Substitutions in an antibody Fv directed at a streptococcal EIIA protein

The target is the EIIA 2 protein of the phosphoenolpyruvate-dependent sugar phosphotransferase system of Streptococcus.

Target sequence: MKNKLFKVYANKEFQNQTEVYDFLAKKISLDKAEQEVIIQRFVNREQIGSIQISEKVIMPHVVASGYGNHIFLIRPKIPISNWSTQIGDVSIIIVIIFEENVSSEIKSRLNNLIKNLMNPEFITLLKKESQNNLINKLNEL

Starting Fv, with heavy (H:) and light (L:) chains each numbered sequentially: VH: QVQLKQSDAELVKPGASVKISCKASGYTSRRYAMHWVKQKPEQGLDWIGYIRLYTGETKYNEKFKDKVTLTADKSSSTASMHLNSLTSEDSAVYFCKRSRGAYEYWGQGTTLTVSS VL: DILMTQSHKFMSTSVGDRVSITCKASQDIKEDVAWYQQKPGRSPKVLIYSADEPSTGVPDRFTGSGSGTDFTLTISNVQSEDLTDYFCQQSEDVPLTFGVGTKLELK

Structure prediction before any mutation:
Amino acid sequence: MKNKLFKVYANKEFQNQTEVYDFLAKKISLDKAEQEVIIQRFVNREQIGSIQISEKVIMPHVVASGYGNHIFLIRPKIPISNWSTQIGDVSIIIVIIFEENVSSEIKSRLNNLIKNLMNPEFITLLKKESQNNLINKLNEL
Amino acid sequence: QVQLKQSDAELVKPGASVKISCKASGYTSRRYAMHWVKQKPEQGLDWIGYIRLYTGETKYNEKFKDKVTLTADKSSSTASMHLNSLTSEDSAVYFCKRSRGAYEYWGQGTTLTVSS
Amino acid sequence: DILMTQSHKFMSTSVGDRVSITCKASQDIKEDVAWYQQKPGRSPKVLIYSADEPSTGVPDRFTGSGSGTDFTLTISNVQSEDLTDYFCQQSEDVPLTFGVGTKLELK
């Protein structure tokens, strides 16, 4: 079975940051003790600097060995209010967790994603497209 | 390839203590929590607890808190479970397991028989 | 403790069929369920975690679904090697708890 780099959750309900990070940790690891470590890595990442990349769009990201390479696109059914004191409302969450050493192909796909995130038309696509269409378009990167 | 190798089957008398070990071998670049599970054929599976090999942090099922002590030796990548004051209710197969991301590795199981 | 109930201890099926095994939690556990396969004399093997995520190397015929309290493991195109025990496990709260299992038999 091939490891899928991109996963899309377009209609899930989340009330706050804690629920998002709990959900992500459970999708990354089978082990509850590991999940607690993963949550803390994302929380600590926000202490280092902003994860916001445009209005209502955030990109939580960490490099951590042993958890594989994942990119999650999360579009909550209802935008999350008060993500943090510095960010406020969130409509799109792009979560990245990578191994310390990744292939040049994976790096290229990440770079292509980041370039597209600077394009307002791509942000509009993320906000409006169906889950199936989103995953297809992301896999083309 | 990670493998978890458990110590051999044990036959012990009531009141004794026993130590079951679980050693990780093969390539590993990271220490994980090692979980322990008890299985009796008629009663299914019971989660015993875990130990984080690097820090020694433990969490126990309250059902086993006074029966079981978990330890770890990070230099040898070995987790151990010590069971005390054995009774026939402790006769079971005991498994260690660990997870990393979407992978889960199980030891082969250690059969403990407590007979009088 | 959270009780995990598998309502069918035994289920019969034919090779090539689709079968669904169910598990009910005594309280809301979100998606915090894993499905295990165990063959006689062998260690358990995780098939599905977080309700719908396949473990690495698990054949595509195994899928999981559900949230909250009701969860399903579906085996499409059942193979003879699938005729063994399946059980669910919750990981929402300590202690982690298991269903008693469902044995899948060839009819």

All structures and binding effects described here are inferred by computation, not observed.

The first mutant of the starting template is H:Y50G/L:Y49E. H:Y50 rests against target A33, while L:Y49 hydrogen-bonds to the backbone of target K27 and lies against L30. Against the target, the pair makes for a much worse predicted binder, and no reliable complex emerges. Losing aromatic surface or putting a charge beside a leucine could each be costly, but their effects cannot be separated.

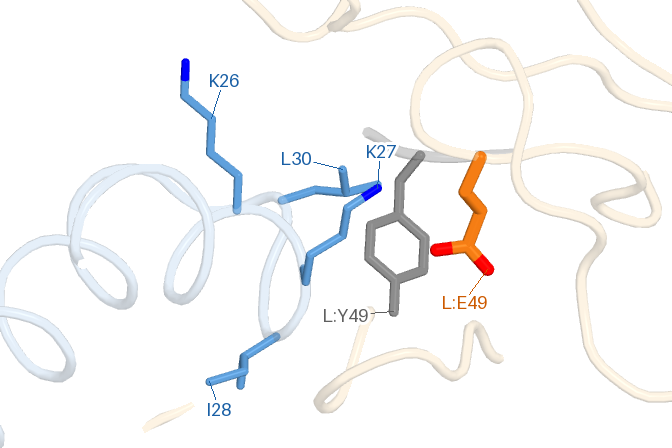
L:Y49E near target K26, K27, I28 and L30, with the old side chain in gray, the new one in orange and the target's residues in blue. These views use one predicted model apiece and draw its polar contacts as dashes; only those that persist from model to model count as bonds in the text.

H:E104Y replaces a CDR-H3 glutamate that only grazes target L30. The computed verdict is a large loss, with no dependable binding geometry. So faint a contact does not explain this, though the ring may disturb the loop.

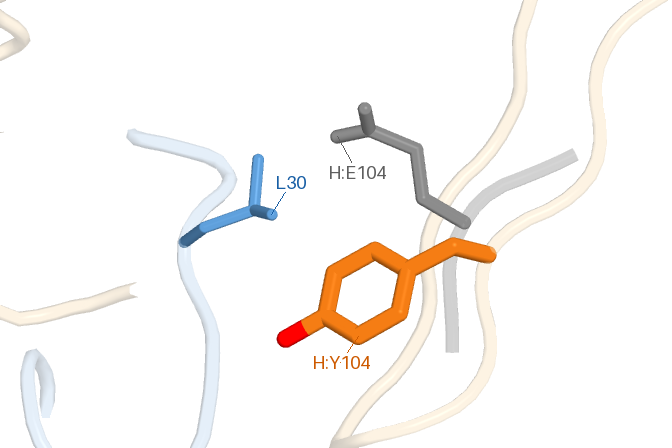
H:E104Y beside target L30.

L:E53V alters a CDR-L2 glutamate that forms salt bridges with target K7 and K27 and also leans on K27. The prediction marks this as probably a better binder, and it becomes the template. Valine gives up the salt bridges but still lies against K27, which now pairs with L:E31. A lysine offers a hydrocarbon stem as well as a charge, and it seems that valine can cover the stem while neighboring acids satisfy the tip.

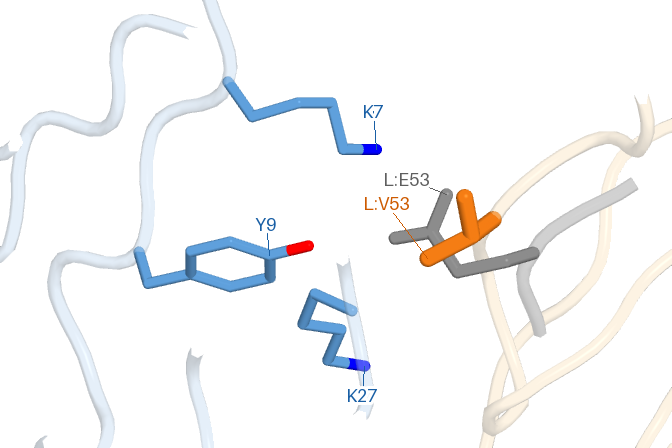
L:E53V with target K7, Y9 and K27.

L:P54Q changes the adjacent proline, which has no lasting contact with the target. Predicted binding is essentially unchanged, and the template stands. The glutamine merely brushes target K4, apparently too lightly to matter.

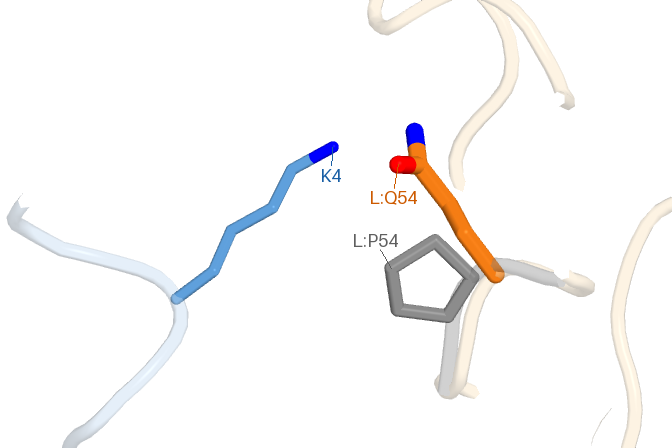
L:P54Q near target K4.

In H:G101N/L:D52R, the original glycine hydrogen-bonds through its backbone to the backbone of target L30 and to E34, and the aspartate forms a salt bridge with target K27. The modelled result is a heavy loss, and the Fv cannot be placed with confidence. Asparagine may crowd a close backbone approach, and arginine sets a positive charge against a lysine. Either could be responsible.

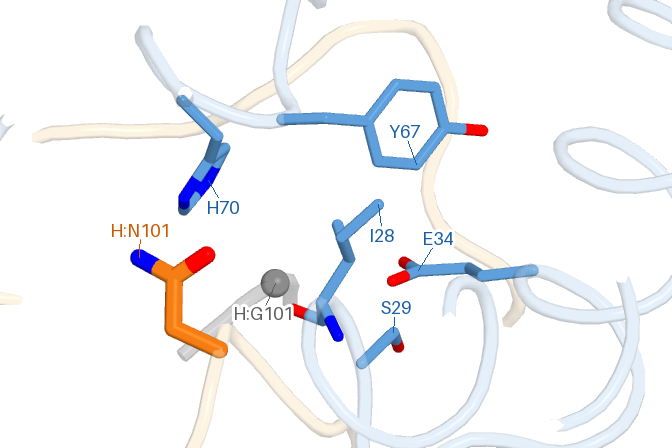
H:G101N among target I28, S29, E34, Y67 and H70.

L:D52V changes only the aspartate paired with target K27. This mutant is probably a far worse binder, as the calculation finds no convincing complex. The same kind of exchange, acid to valine, is favorable one position along, which suggests a division of labor: L:52 answers the lysine's charge and L:53 supplies nonpolar contact.

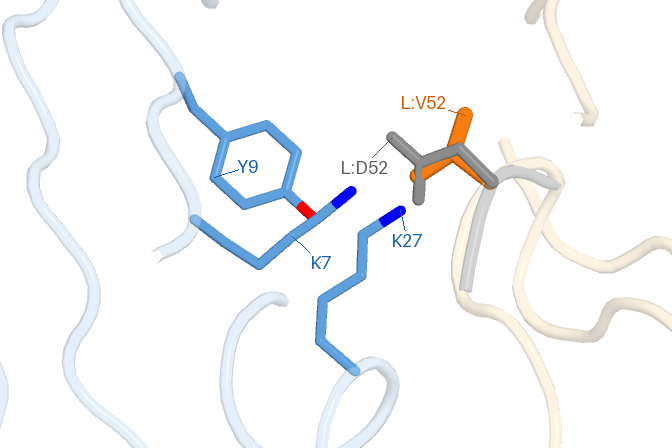
L:D52V, laid onto the template's pose, with target K7, Y9 and K27.

H:Y54K replaces a CDR-H2 tyrosine that makes no persistent contact with the target. The substitution makes for a binder of about the same predicted strength and is not kept. Lysine finds no steady partner either, so the position probably lies outside the working interface.

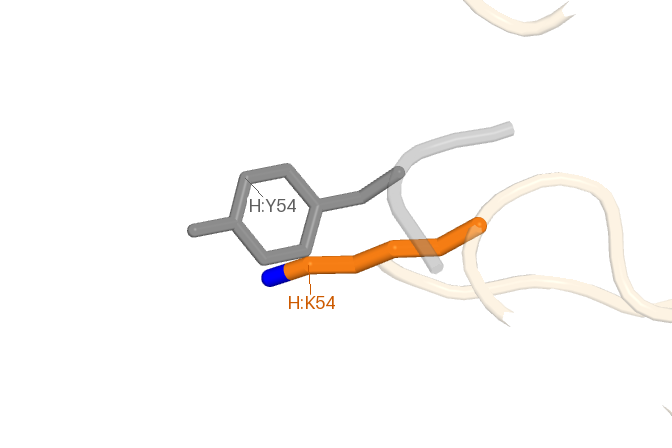
H:Y54K, with no target residue close enough to be drawn.

L:V53I adds a single carbon to the valine lying against target K27. The computed verdict is a severe loss, with no trustworthy binding mode. The contacts do not account for so sharp a response. Since the longer glutamate is accommodated here, the difficulty may be rigid, branched bulk more than length.

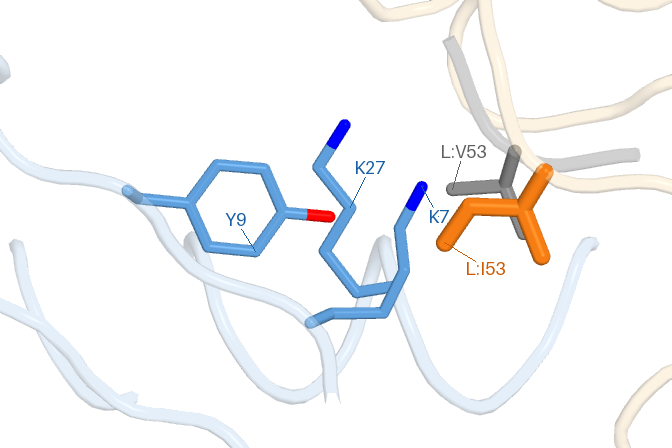
L:V53I with target K7, Y9 and K27.

H:A33L enlarges a CDR-H1 alanine that just reaches target D31. By prediction this is a better binder, and it is adopted as the template. The leucine lies against target K32 and A33, and its backbone hydrogen-bonds to D31, while L:S50 loses its hydrogen bond to the backbone of target K26. The larger nonpolar side chain likely covers surface at the start of a target helix that alanine leaves open.

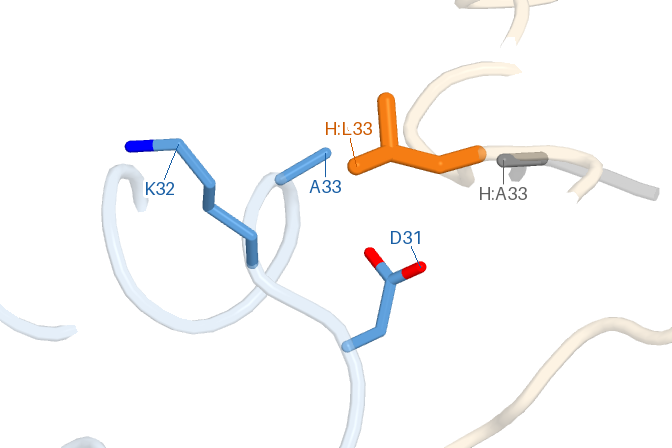
H:A33L with target D31, K32 and A33.

H:G101A/L:D32Y changes the glycine whose backbone bonds to target L30 and E34, along with a CDR-L1 aspartate that touches target K26 and forms a salt bridge with it. Together they make for a much poorer predicted binder, whose position on the target is uncertain. Even a methyl group may obstruct the glycine's close approach, and tyrosine cannot replace the aspartate's charge. Neither is tested alone.

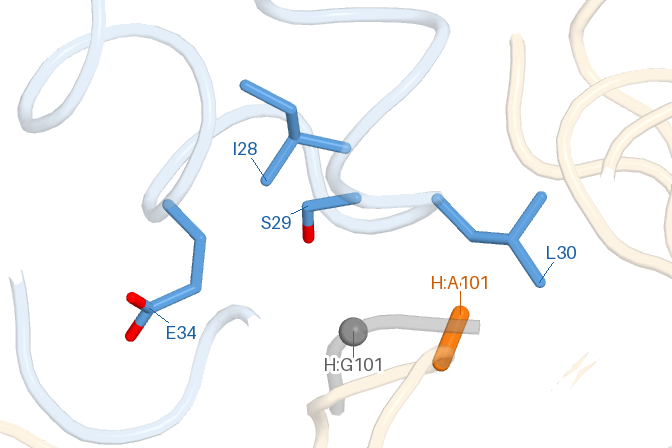
H:G101A with target I28, S29, L30 and E34.

L:P54Q returns on the current template, where the proline still has no steady target partner. The computed verdict is neutral, and proline stays. This time the glutamine hydrogen-bonds to target K4, and L:D52 gains a hydrogen bond to target Y9. Exposed polar groups already bond well to water, which may be why the new bonds bring no clear benefit.

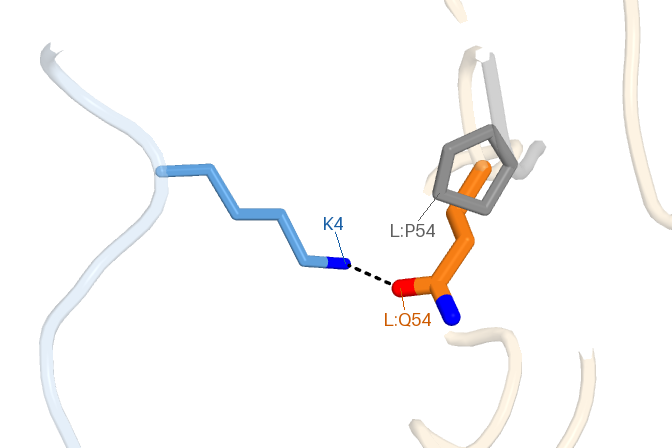
L:P54Q beside target K4.

H:L33N replaces the leucine that covers target K32 and A33 and bonds through its backbone to D31. The model points to a worse binder, so leucine is retained. Asparagine keeps the backbone bond, and L:S50 recovers its bond to the backbone of target K26, but the packing against K32 and A33 disappears. As the side chains are similar in size, the comparison suggests that nonpolar contact is what makes leucine useful.

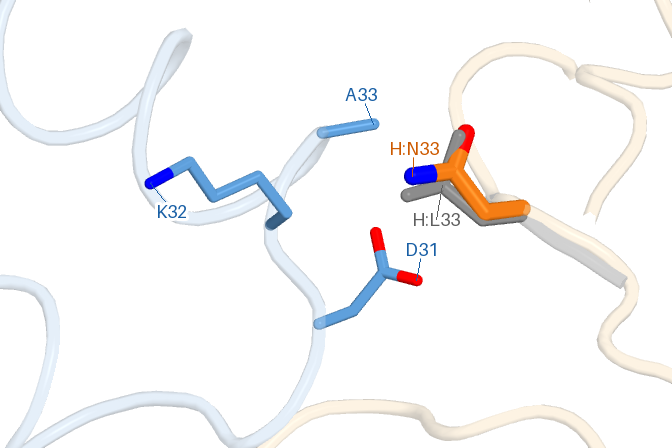
H:L33N with target D31, K32 and A33.

L:D32W/L:D52L removes the aspartates that form salt bridges with target K26 and K27, respectively. The result is a far weaker predicted binder with no well-defined complex. Hydrophobic side chains presumably leave these lysines short of countercharge. Because losing the acid at L:52 is already damaging in L:D52V, the share due to tryptophan is unknown.

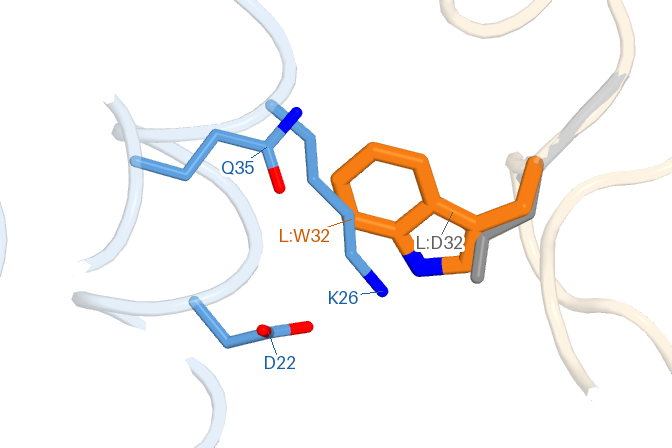
L:D32W, laid onto the template's pose, with target D22, K26 and Q35.

H:A102V enlarges a CDR-H3 alanine in glancing contact with target I28 and L30. The modelled verdict is a large loss. Valine does settle against target I28 and Y67, so the new contacts alone do not explain the result. One possibility is that its branched side chain displaces the neighboring H:G101 from its best hydrogen-bonding geometry.

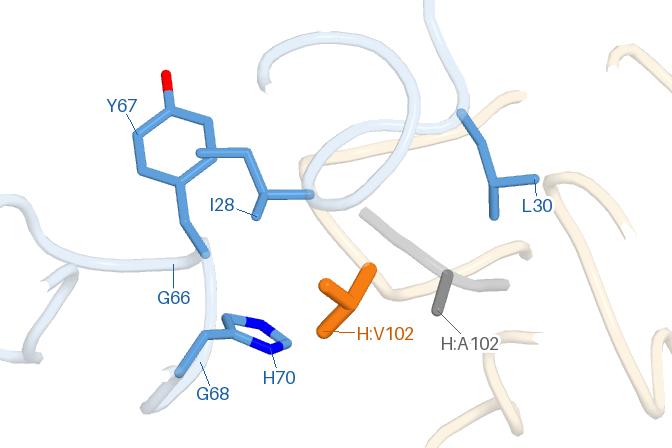
H:A102V among target I28, L30, G66, Y67, G68 and H70.

H:S99A/L:D52E changes a serine lying against target L30 and D31 and the aspartate paired with target K27. This mutant is probably a better binder, according to the calculation, and it becomes the template. Alanine keeps the serine's contacts. Glutamate holds K27, adds a salt bridge to target K7 and hydrogen-bonds to Y9, while L:E92 loses its salt bridge with target K26. The longer acid plausibly serves the lysines better, and alanine may suit the surface of L30, but the gain belongs to the pair.

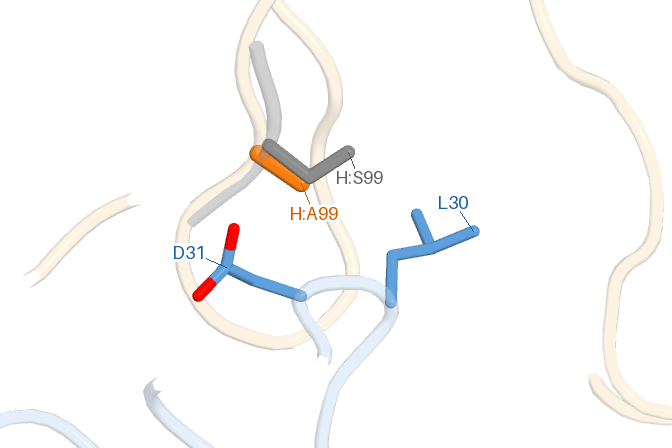
H:S99A with target L30 and D31.

This last template is the best design overall. It carries H:A33L/H:S99A/L:D52E/L:E53V and is predicted to bind far better than the starting Fv, with a confidently modelled interface.

Final sequence: VH: QVQLKQSDAELVKPGASVKISCKASGYTSRRYLMHWVKQKPEQGLDWIGYIRLYTGETKYNEKFKDKVTLTADKSSSTASMHLNSLTSEDSAVYFCKRARGAYEYWGQGTTLTVSS VL: DILMTQSHKFMSTSVGDRVSITCKASQDIKEDVAWYQQKPGRSPKVLIYSAEVPSTGVPDRFTGSGSGTDFTLTISNVQSEDLTDYFCQQSEDVPLTFGVGTKLELK

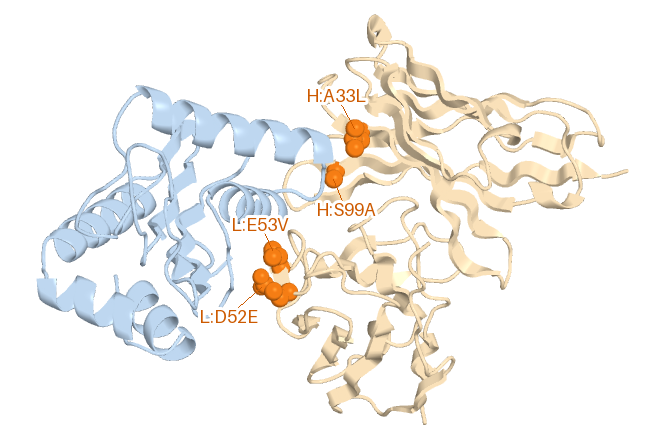
The whole final complex, with the target in pale blue, the binder in pale orange and the side chains that differ from the start as orange spheres.

For this target, the predictions favor a light chain that meets its lysines with well-placed acids. The clearest requirement is an acid at L:52, where glutamate reaches target K7, Y9 and K27. L:D32 pairs with target K26, and L:E31 with K12 and K27. Around target K27, the preferred design also has valine at L:53, together with packing and hydrogen bonds from L:Y49 and L:S50.

On the heavy chain, the predictions favor nonpolar leucine at H:33 against target K32 and A33, and small CDR-H3 residues near target L30: alanine or serine at H:99, glycine at H:101 for its backbone hydrogen bonds, and alanine at H:102. H:R52 adds a salt bridge to target E36. The support for H:G101, L:D32 and L:Y49 comes from their contacts and from double mutants, and that for H:R52, L:E31 and L:S50 from contacts alone.

The predictions argue against removing the charge at L:52, placing a polar amide at H:33, or introducing isoleucine at L:53, valine at H:102 or tyrosine at H:104. The substitutions tried at peripheral H:54 and L:54 offer little. Added bulk is expected to help where it covers open target surface, as at H:33, but extra contacts alone do not ensure a better predicted binder.